Client: The site is a greasy helical surface of leucine, valine and phenylalanine, hemmed in by arginines and lysines, with a proline-rich loop on one side and histidines nearby. A small binder has to bury the grease without wasting the charges or leaving polar groups unsatisfied. The target is a DinB family protein from Hymenobacter, and the starting binder has 64 residues.

Target sequence: MNHRLHLKFEQLERATERLLASAEALGADKTKAPAAGQWSAVQVVHHLLFIEGNIVQYVQKKMQSEELLPKISLFTRLRVQFVRLLLRLPGLKFKAPRGVATLTDTGEVPTLPEMRKTWEASRRQLERLLNEFPSRQLNRAVFPHPRSGRITIYQVMEHLVDHLLHHQQQMSRITKALRPAGAVRTADAQA
Starting binder sequence: SLALFRRAVRERPALRAFVEHVLSQPELGDGSGEFDEDAYDFDGYDLMFRAAMRELIEAIRENA

Predicted complex (target, then binder):
């Protein structure tokens, strides 16, 4: 595996385990929404698993062709980093994507053990993809990101990590709102 | 410098248009399960970013 991809993959694995552990620590509360219209912990986990799976699937399909993909410019690299910084600024508005009547919202959400098993299998697929990734394609446009444009496999890995870390903040808010472990008062139950 | 950036976004139409465009796009993945490269006008997006960066550079120069 390319060294830079390997470092990002290890970061992704650590972030994923932290997220899953946070959801598991909620016990029975892992299925409770902290307020109307907000996701439960299991819904956050399902969203991340679903989105990552679709991205990996797209890249796998793209890599089945032996065609040399288009280069990305230095200008594209600057845009990607600018967008990443912009999305981290204070006052970033949370937006639900339009047309997201998703498996997360309306369908059966798998159990955490089922999702952990599925995610472990998906990560072995991602690991194989990265191990076998052609060196000639490393700096080529592999994925059409809605906010960043056409991006490389390096930038895909950056966004996967950013996405996990973003939703880890959401997971922390769910945990605080429900306060199942280390609860210090009944005031949390009064909300 | 954050205050300078927020002022530039407020006052400069191409920079504001780009920032608003980014924030209006779906997060990573739209929940449909498919990514369609042809659904996006990436050439138009590139032109929009170039205009925004020109205005940002002008704002920085005016503050120097």
């Amino acid at each position: 595996m390319n060294h830079r991809l390997h470092l990002k993959f290890e970061q992704l694995e650590r972030a994923t385990e932290r997220l899953l552990a946070s959801a598991e620590a909620l016990g029975a509360d892992k299925t409770k929404a902290p307020a109307a219209g907000q996701w439960s912990a299991v819904q956050v986990v399902h969203h991340l698993l679903f989105i990552e799976g679709n991205i990996v699937q797209y890249v796998q399909k793209k890599m089945q062709s032996e065609e040399l993909l288009p280069k990305i410019s230095l200008f594209t690299r600057l845009r990607v980093q600018f967008v990443r910084l912009l999305l981290r600024l204070p006052g970033l508005k949370f937006k639900a994507p339009r047309g997201v009547a998703t498996l997360t919202d309306t369908g059966e959400v798998p159990t955490l053990p089922e999702m952990r098993k599925t995610w472990e299998a998906s990560r072995r697929q991602l690991e194989r993809l990265l191990n076998e990734f052609p060196s000639r394609q490393l700096n080529r446009a592999v994925f059409p990101h809605p906010r960043s444009g056409r991006i490389t496999i390096y930038q895909v890995m950056e966004h996967l990590v950013d996405h996990l870390l973003h939703h880890q903040q959401q997971m922390s808010r769910i945990t605080k709102a429900l306060r199942p472990a280390g609860a210090v008062r009944t005031a949390d139950a009064q909300a | 410098s954050l205050a300078l950036f927020r002022r530039a976004v407020r006052e400069r139409p191409a920079l504001r248009a780009f920032v608003e465009h980014v924030l209006s796009q779906p997060e990573l993945g739209d929940g449909s399960g498919e990514f369609d490269e042809d659904a996006y006008d990436f050439d138009g997006y590139d032109l929009m970013f170039r205009a925004a960066m020109r205005e940002l550079i002008e704002a920085i120069r005016e503050n120097a």

What does the starting binder place against that surface?

Consultant: Three helices and the long loop between the second and third. In helix 1, the binder's Leu2 and Phe5 lie near target Leu89. In helix 2, Phe18, Val19 and Val22 cover target Phe82, Val83 and Leu86. The loop runs past target Pro146 and Arg147, with Leu28 among isoleucines and histidines and Glu37 paired with target Lys62 and Arg150. In helix 3, Phe42, Tyr45, Asp46 and Phe49 meet the target. These structures, and the effects of every change, were worked out by computation from the modelled interface; none was measured, so whether any of these proteins really binds is unknown.

Client: Take F5H/E37Y, one change in helix 1 and one in the loop. How would it alter engagement with the target?

Consultant: It is predicted to weaken engagement, so the parent stays as it was. Phe5 sits against target Phe82, Leu86 and Leu89, and His5 keeps no steady contact. Glu37 gives up its salt bridges to target Lys62 and Arg150. Tyr37 packs instead on target Tyr58, Phe143, Pro144 and Pro146. A likely reason is the loss of a greasy ring at one position and a useful negative charge at the other, though the pair can't be separated.

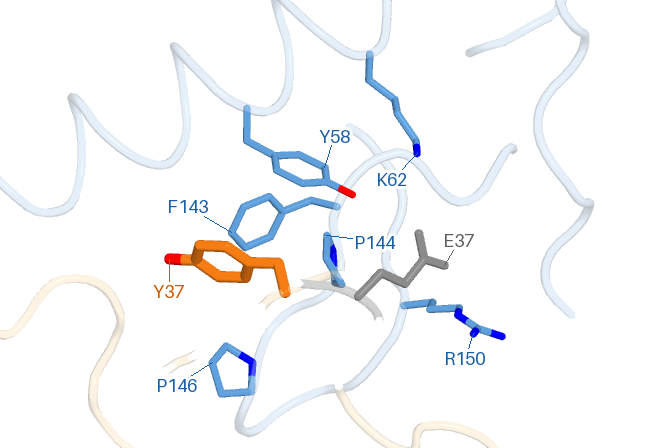
Close-up of E37Y, with the old side chain in gray, the new one in orange and target residues Tyr58, Lys62, Phe143, Pro144, Pro146 and Arg150 in blue. These views use one predicted model apiece and draw its polar contacts as dashes; only those that persist from model to model count as bonds in the text.

Client: L23A/F49L, in helices 2 and 3. Better, worse or a tie?

Consultant: Worse, by the prediction, and the parent is kept. Phe49 covers target Phe75, Leu78, Arg79 and Phe82, while Leu49 holds only Arg79. Leu23 makes only marginal contacts in the parent; Ala23 packs on target Phe94, and its backbone bonds to that of Lys95. Nearby, Val22 loses its backbone hydrogen bond to target Arg147. Leucine is greasy but has no aromatic ring, which may be why it covers this patch poorly. The two changes came together, so the blame is shared.

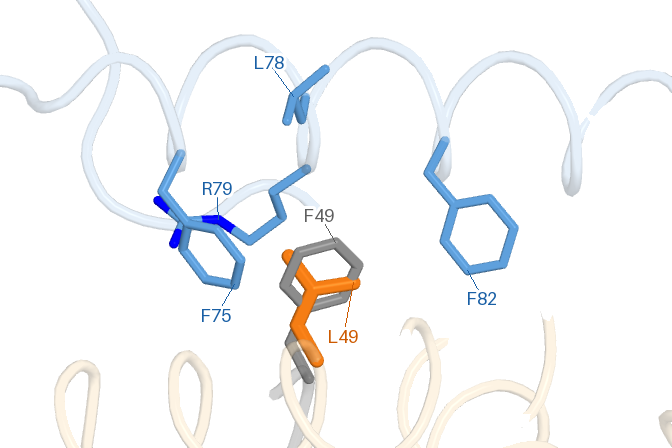
Close-up of F49L with target residues Phe75, Leu78, Arg79 and Phe82.

Client: Y40F/F49K, in the loop and helix 3. Is the mutant's binding stronger or weaker?

Consultant: Weaker, and by a wide margin, in the prediction. The parent carries on. Its Tyr40 packs on target Pro146 and its Phe49 on the patch around target Phe82. With both changes, the model no longer places the binder with confidence, so no new contacts can be trusted. Lysine would bring a positive charge to a greasy patch that already includes target Arg79, a plausible source of trouble. Y40F is not tested alone.

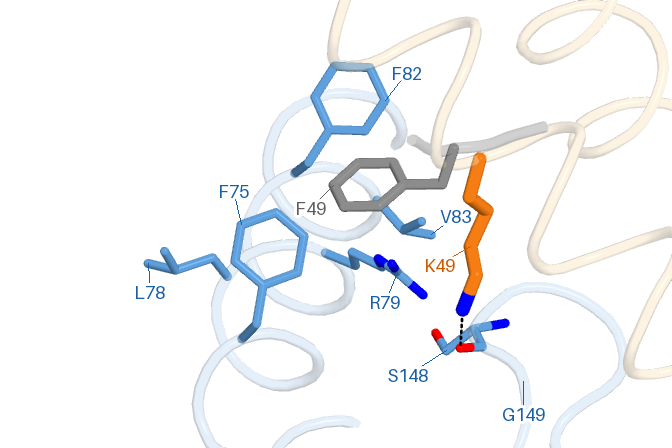
Close-up of F49K with target residues Phe75, Leu78, Arg79, Phe82, Val83, Ser148 and Gly149.

Client: F42L, a single change in helix 3. What does it do to engagement?

Consultant: It weakens it, according to the prediction, and the parent is unchanged. Phe42 packs on target Pro144, Gly149 and Arg150; Leu42 keeps the last two but loses Pro144. The binder's Tyr40 now reaches Pro144, and Phe5 picks up target Leu92, yet neither makes up the difference. Since this change stands alone, the preference for phenylalanine over leucine can be assigned to position 42. The aromatic ring probably suits the proline better.

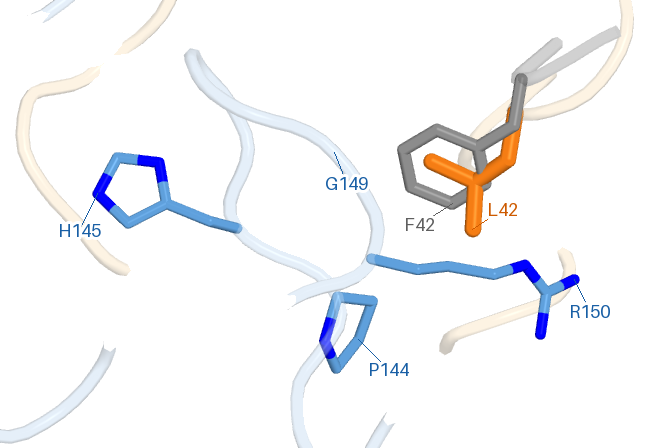
Close-up of F42L with target residues Pro144, His145, Gly149 and Arg150.

Client: E37L/D46W, in the loop and helix 3. Better, worse or a tie?

Consultant: Much worse, as predicted, so neither change is carried forward. Leu37 packs on target Tyr58 and Pro144 but cannot keep Glu37's salt bridges to Lys62 and Arg150. Trp46 packs on target Phe75 in place of Asp46's salt bridge to Arg79. Around them, Phe49 loses target Phe82 and Arg50 loses Phe75. The mutant trades two negative charges for grease beside basic target residues, which probably hurts, but the two losses can't be weighed separately.

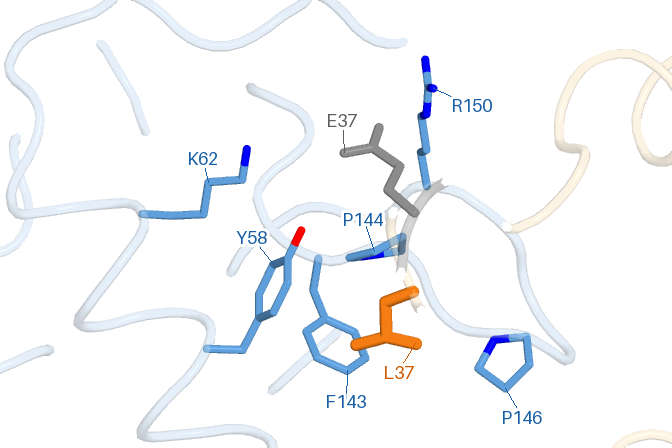
Close-up of E37L with target residues Tyr58, Lys62, Phe143, Pro144, Pro146 and Arg150.

Client: L28D, alone in the loop. Stronger or weaker?

Consultant: Neither; the prediction has them about equal, and the parent keeps Leu28. That leucine packs on target Ile51, Ile55, His145, His159 and His163. Asp28 gives up part of this cover but hydrogen-bonds to target His47 and His163, and still packs on Ile51. Gly33 also gains a backbone hydrogen bond to target Asn54. Polar contacts with the histidines may offset the lost greasy ones.

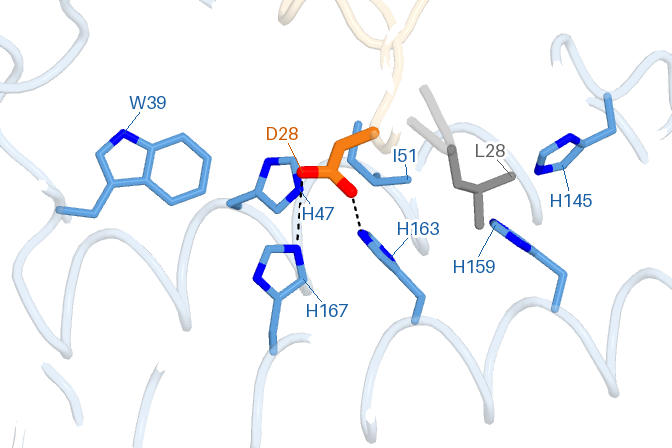
Close-up of L28D with target residues Trp39, His47, Ile51, His145, His159, His163 and His167.

Client: P26D/F49I, in the loop and helix 3. How would engagement change?

Consultant: It is predicted to weaken severely, and the parent stands. Pro26 touches target Pro146 and Arg147 only lightly, whereas Phe49 is well buried against Phe75, Leu78, Arg79 and Phe82. In the mutant the model finds no placement it can trust, so what replaces those contacts is unknown. Isoleucine is greasy but not aromatic, which may leave the patch poorly filled. P26D could also contribute.

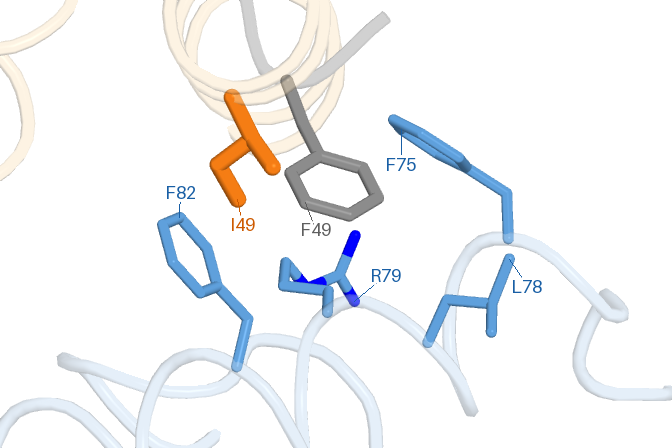
Close-up of F49I with target residues Phe75, Leu78, Arg79 and Phe82.

Client: V22L/F49M, in helices 2 and 3. Better, worse or a tie?

Consultant: Worse by a large margin, in the prediction; the parent is retained. Leu22 still packs on target Val83, Leu86 and Arg147 and adds Leu87, but the backbone hydrogen bond from position 22 to Arg147 disappears. Met49 keeps target Phe75, Arg79 and Phe82 and loses Leu78. In helix 1, Leu2 lets go of target Leu89 and Phe5 of Phe82. Methionine's flexible, non-aromatic chain may be a poorer fit than phenylalanine, but V22L may share the blame.

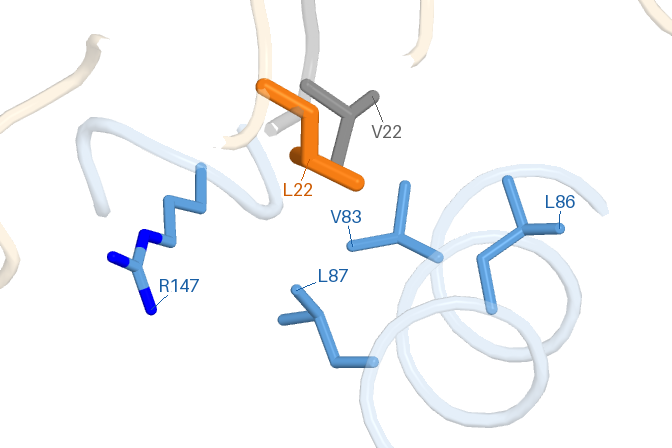
Close-up of V22L with target residues Val83, Leu86, Leu87 and Arg147.

Client: G33T, in the loop. Is binding stronger or weaker?

Consultant: Neither; it is predicted to be about equal, and the parent keeps its glycine. Gly33 only grazes target Phe50 and Asn54, and Thr33 makes no steady contact. With so little at stake in this spot, a small effect is unsurprising.

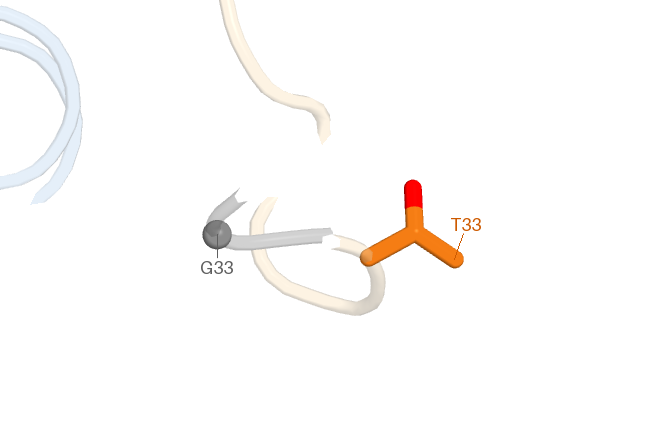
Close-up of G33T, with the old binder laid onto the new pose and no target residue close enough to be drawn.

Client: R6Y/L28A, in helix 1 and the loop. What happens to engagement?

Consultant: The prediction is that it strengthens, and both changes pass into a new parent. Arg6 hardly meets target Pro90; Tyr6 hydrogen-bonds through its side chain to the backbone of Pro90 and packs on Leu92. Ala28 leaves the isoleucines and packs on target Phe143 and His145. The loop resettles: Gly29's backbone bonds to target Asn54, and Phe35 moves from Asn54 and Tyr58 to Pro144 and Pro146. Val22 loses its backbone bond to Arg147. Tyrosine's mix of ring and polar group probably suits this edge, but neither change is isolated.

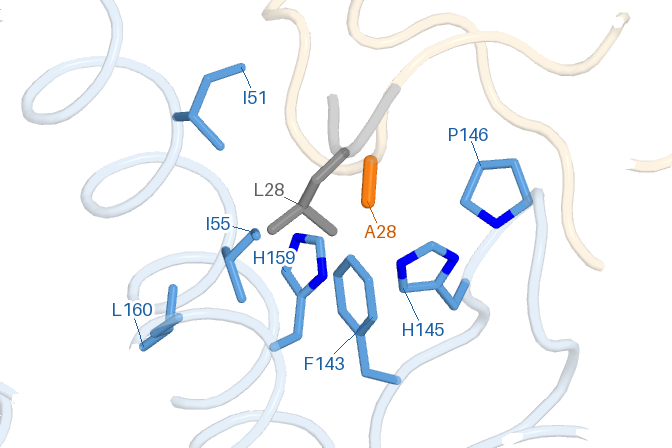
Close-up of L28A with target residues Ile51, Ile55, Phe143, His145, Pro146, His159 and Leu160.

Client: On that new parent, A28Q. Better, worse or a tie?

Consultant: Worse, the prediction says, so Ala28 remains. Gln28 reaches target Ile51, Ile55, His159 and His163, with a hydrogen bond to His159. In exchange, Pro26 loses target Pro146, Gly29 loses its bond to Asn54 and Phe35 leaves Pro144. The larger side chain seems to disturb the loop's settled contacts, and its own new ones don't repay the cost.

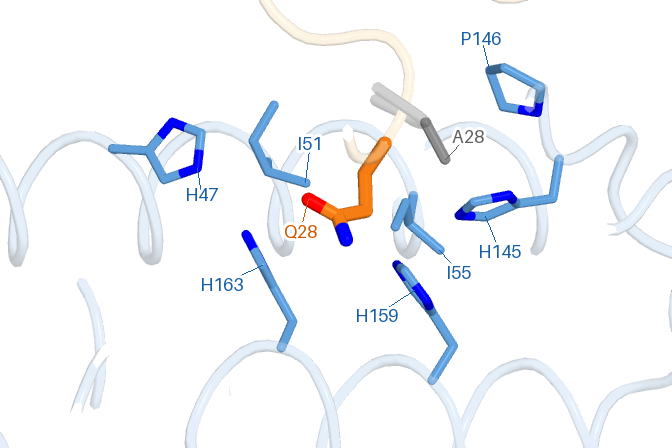
Close-up of A28Q with target residues His47, Ile51, Ile55, His145, Pro146, His159 and His163.

Client: L2W, near the start of helix 1. Stronger or weaker?

Consultant: Neither, with the two predicted to be about equal; the parent keeps Leu2. The leucine only brushes target Leu89, while Trp2 packs on both Leu85 and Leu89. The larger ring finds more greasy surface, but that brings no clear predicted gain here.

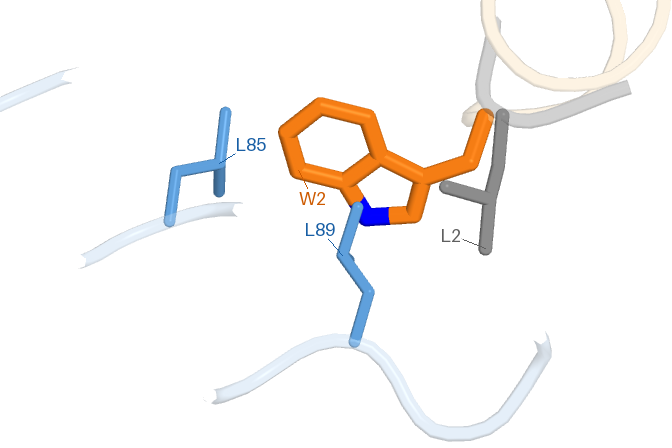
Close-up of L2W with target residues Leu85 and Leu89.

Client: H21R, in helix 2. How does it change engagement?

Consultant: It strengthens it, by the prediction, and Arg21 joins the parent. The contacts don't explain why. Neither His21 nor Arg21 holds a steady contact with the target, and the only differences elsewhere are losses: Tyr45 from target Ser148 and Leu56 from Phe82.

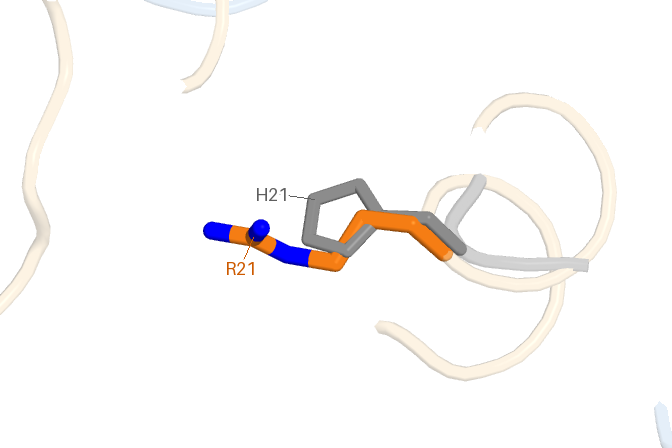
Close-up of H21R, with no target residue close enough to be drawn.

Client: L2W/L23Q, in helices 1 and 2. Better, worse or a tie?

Consultant: Better, as predicted, and both changes are carried forward. Trp2 again packs on target Leu85 and Leu89. Leu23 packs on target Leu92 and Phe94; Gln23 keeps Phe94, hydrogen-bonds through its side chain to the backbone of Lys93, and pairs backbone to backbone with Lys95. Glu34 also forms a salt bridge with Lys95, and Ser32 packs on Arg98. L2W made little difference on the earlier parent, so Gln23, whose polar side chain can satisfy exposed backbone, may contribute most. That parent lacked Arg21, however, so the inference is tentative.

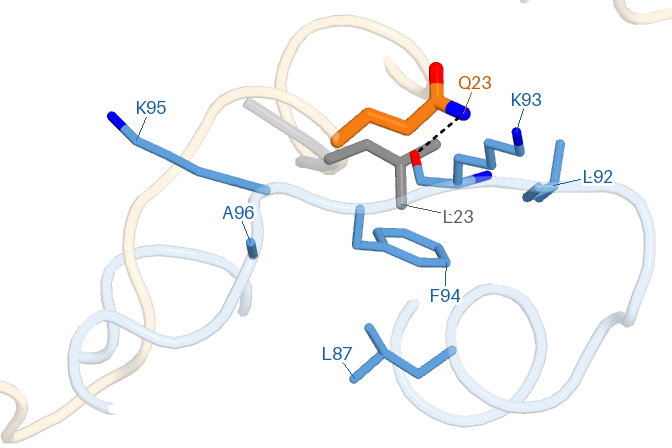
Close-up of L23Q with target residues Leu87, Leu92, Lys93, Phe94, Lys95 and Ala96.

Client: V19M/F49Q, in helices 2 and 3. Is binding stronger or weaker?

Consultant: Weaker, and far so, in the prediction; the parent holds. Gln49 keeps target Phe75 and gains a hydrogen bond to Arg79, but loses Leu78 and Phe82. Met19 keeps Leu86 and drops Leu92. Trp2, Phe5 and Val22 each lose a greasy contact too. A polar side chain is probably a poor filler for this patch, though V19M is part of the same result.

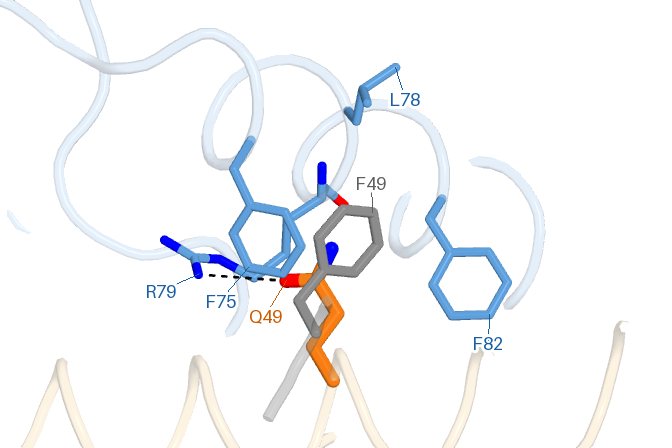
Close-up of F49Q with target residues Phe75, Leu78, Arg79 and Phe82.

Client: Y6I/Q23E, in helices 1 and 2. What would that do to engagement?

Consultant: It is predicted to weaken it greatly, so Tyr6 and Gln23 stay. In the current parent, Tyr6 packs on target Leu89, Gly91 and Leu92 and hydrogen-bonds to the backbone of Gly91. Ile6 keeps no steady contact. Glu23 retains both hydrogen bonds, to Lys93 and Lys95, but swaps Phe94 for Leu92 and Lys93. The clearest loss is at position 6, where isoleucine has no polar group to replace tyrosine's. The pairing still prevents a firm assignment.

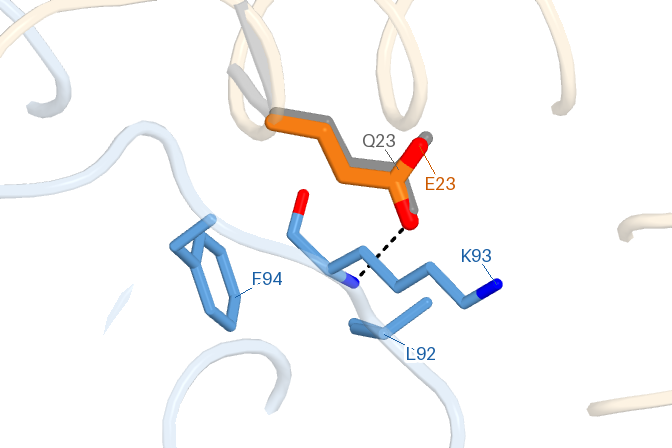
Close-up of Q23E with target residues Leu92, Lys93 and Phe94.

Client: A28F, in the loop. Better, worse or a tie?

Consultant: Worse, in the prediction, and alanine stays in the parent. Phe28 packs on target Ile51, Ile55, His145 and His163, more greasy contact than Ala28 has. Yet Val19 loses target Leu92, Gln25 loses Arg147 and Pro26 loses Pro146. As with glutamine, bulk at position 28 appears to cost more nearby than it earns.

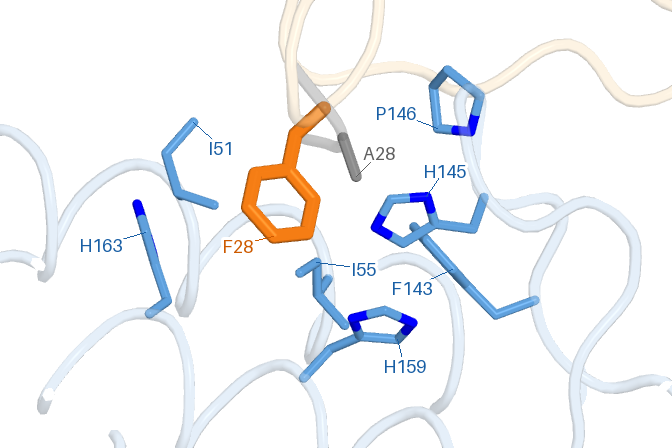
Close-up of A28F with target residues Ile51, Ile55, Phe143, His145, Pro146, His159 and His163.

Client: Q25D/S32D, both in the loop. Stronger or weaker?

Consultant: Weaker, by the prediction, and the parent remains. Gln25 packs on target Pro146 and Arg147, with a backbone hydrogen bond to Arg147; Asp25 hardly meets Arg147. Ser32 packs on target Arg98, but Asp32 ends up lightly against Phe50. The whole pose shifts, and Val19 and Val22 lose contacts as well. Acids near arginines might be expected to help, so charge alone doesn't explain this result, and the two changes can't be separated.

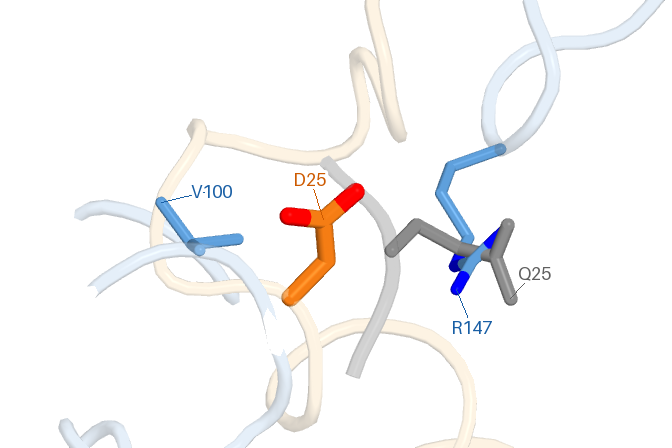
Close-up of Q25D, with the old binder laid onto the new pose and target residues Val100 and Arg147.

Client: Which binder is the overall best, then?

Consultant: The current parent, which carries L2W, R6Y, H21R, L23Q and L28A. It is predicted to be far better than the starting binder, with a confidently modelled interface.

Final binder sequence: SWALFYRAVRERPALRAFVERVQSQPEAGDGSGEFDEDAYDFDGYDLMFRAAMRELIEAIRENA

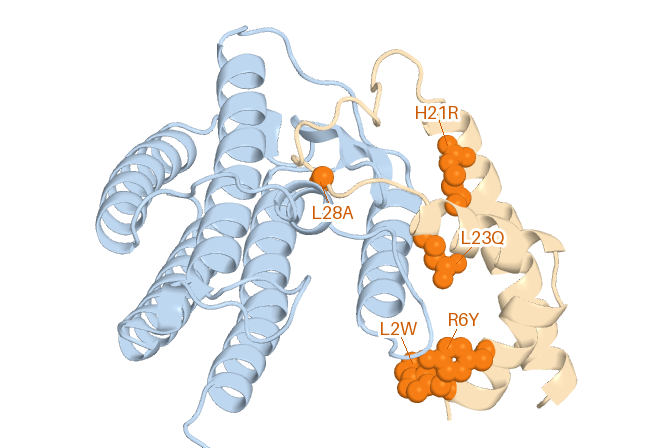
The whole final complex, with the target in pale blue, the binder in pale orange and the side chains that differ from the start as orange spheres.

Client: What does this target want from a binder?

Consultant: The predictions favor an aromatic anchor in helix 3. Phe49 fills the patch of target Phe75, Leu78, Arg79 and Phe82, and all five mutants that replace it, with Leu, Lys, Ile, Met or Gln, come out worse. Each carried a second change, so the pattern is strong but not isolated. Phe42, against target Pro144, is favored over leucine by a single change. Phe5 looks worth keeping greasy, on thinner evidence.

Negative charge suits the basic rim. Glu37 and Asp46 face target Lys62, Arg150 and Arg79, and mutants that give up these charges fare worse, though always in pairs.

Along target residues 89 to 95, the favored side chains combine packing with hydrogen bonding: Tyr6 and Gln23, which reach exposed backbone. Trp2 is at least tolerated on Leu85 and Leu89. In the loop, position 28 favors small alanine over glutamine or phenylalanine, even though both make more contacts of their own. Position 33 seems indifferent to threonine, and Arg21 helps for reasons the contacts don't show.

What to avoid is shrinking or polarizing the residue at 49, trading the acids at the rim for grease, and adding bulk at 28. More contacts at one residue are no gain if its neighbours lose theirs.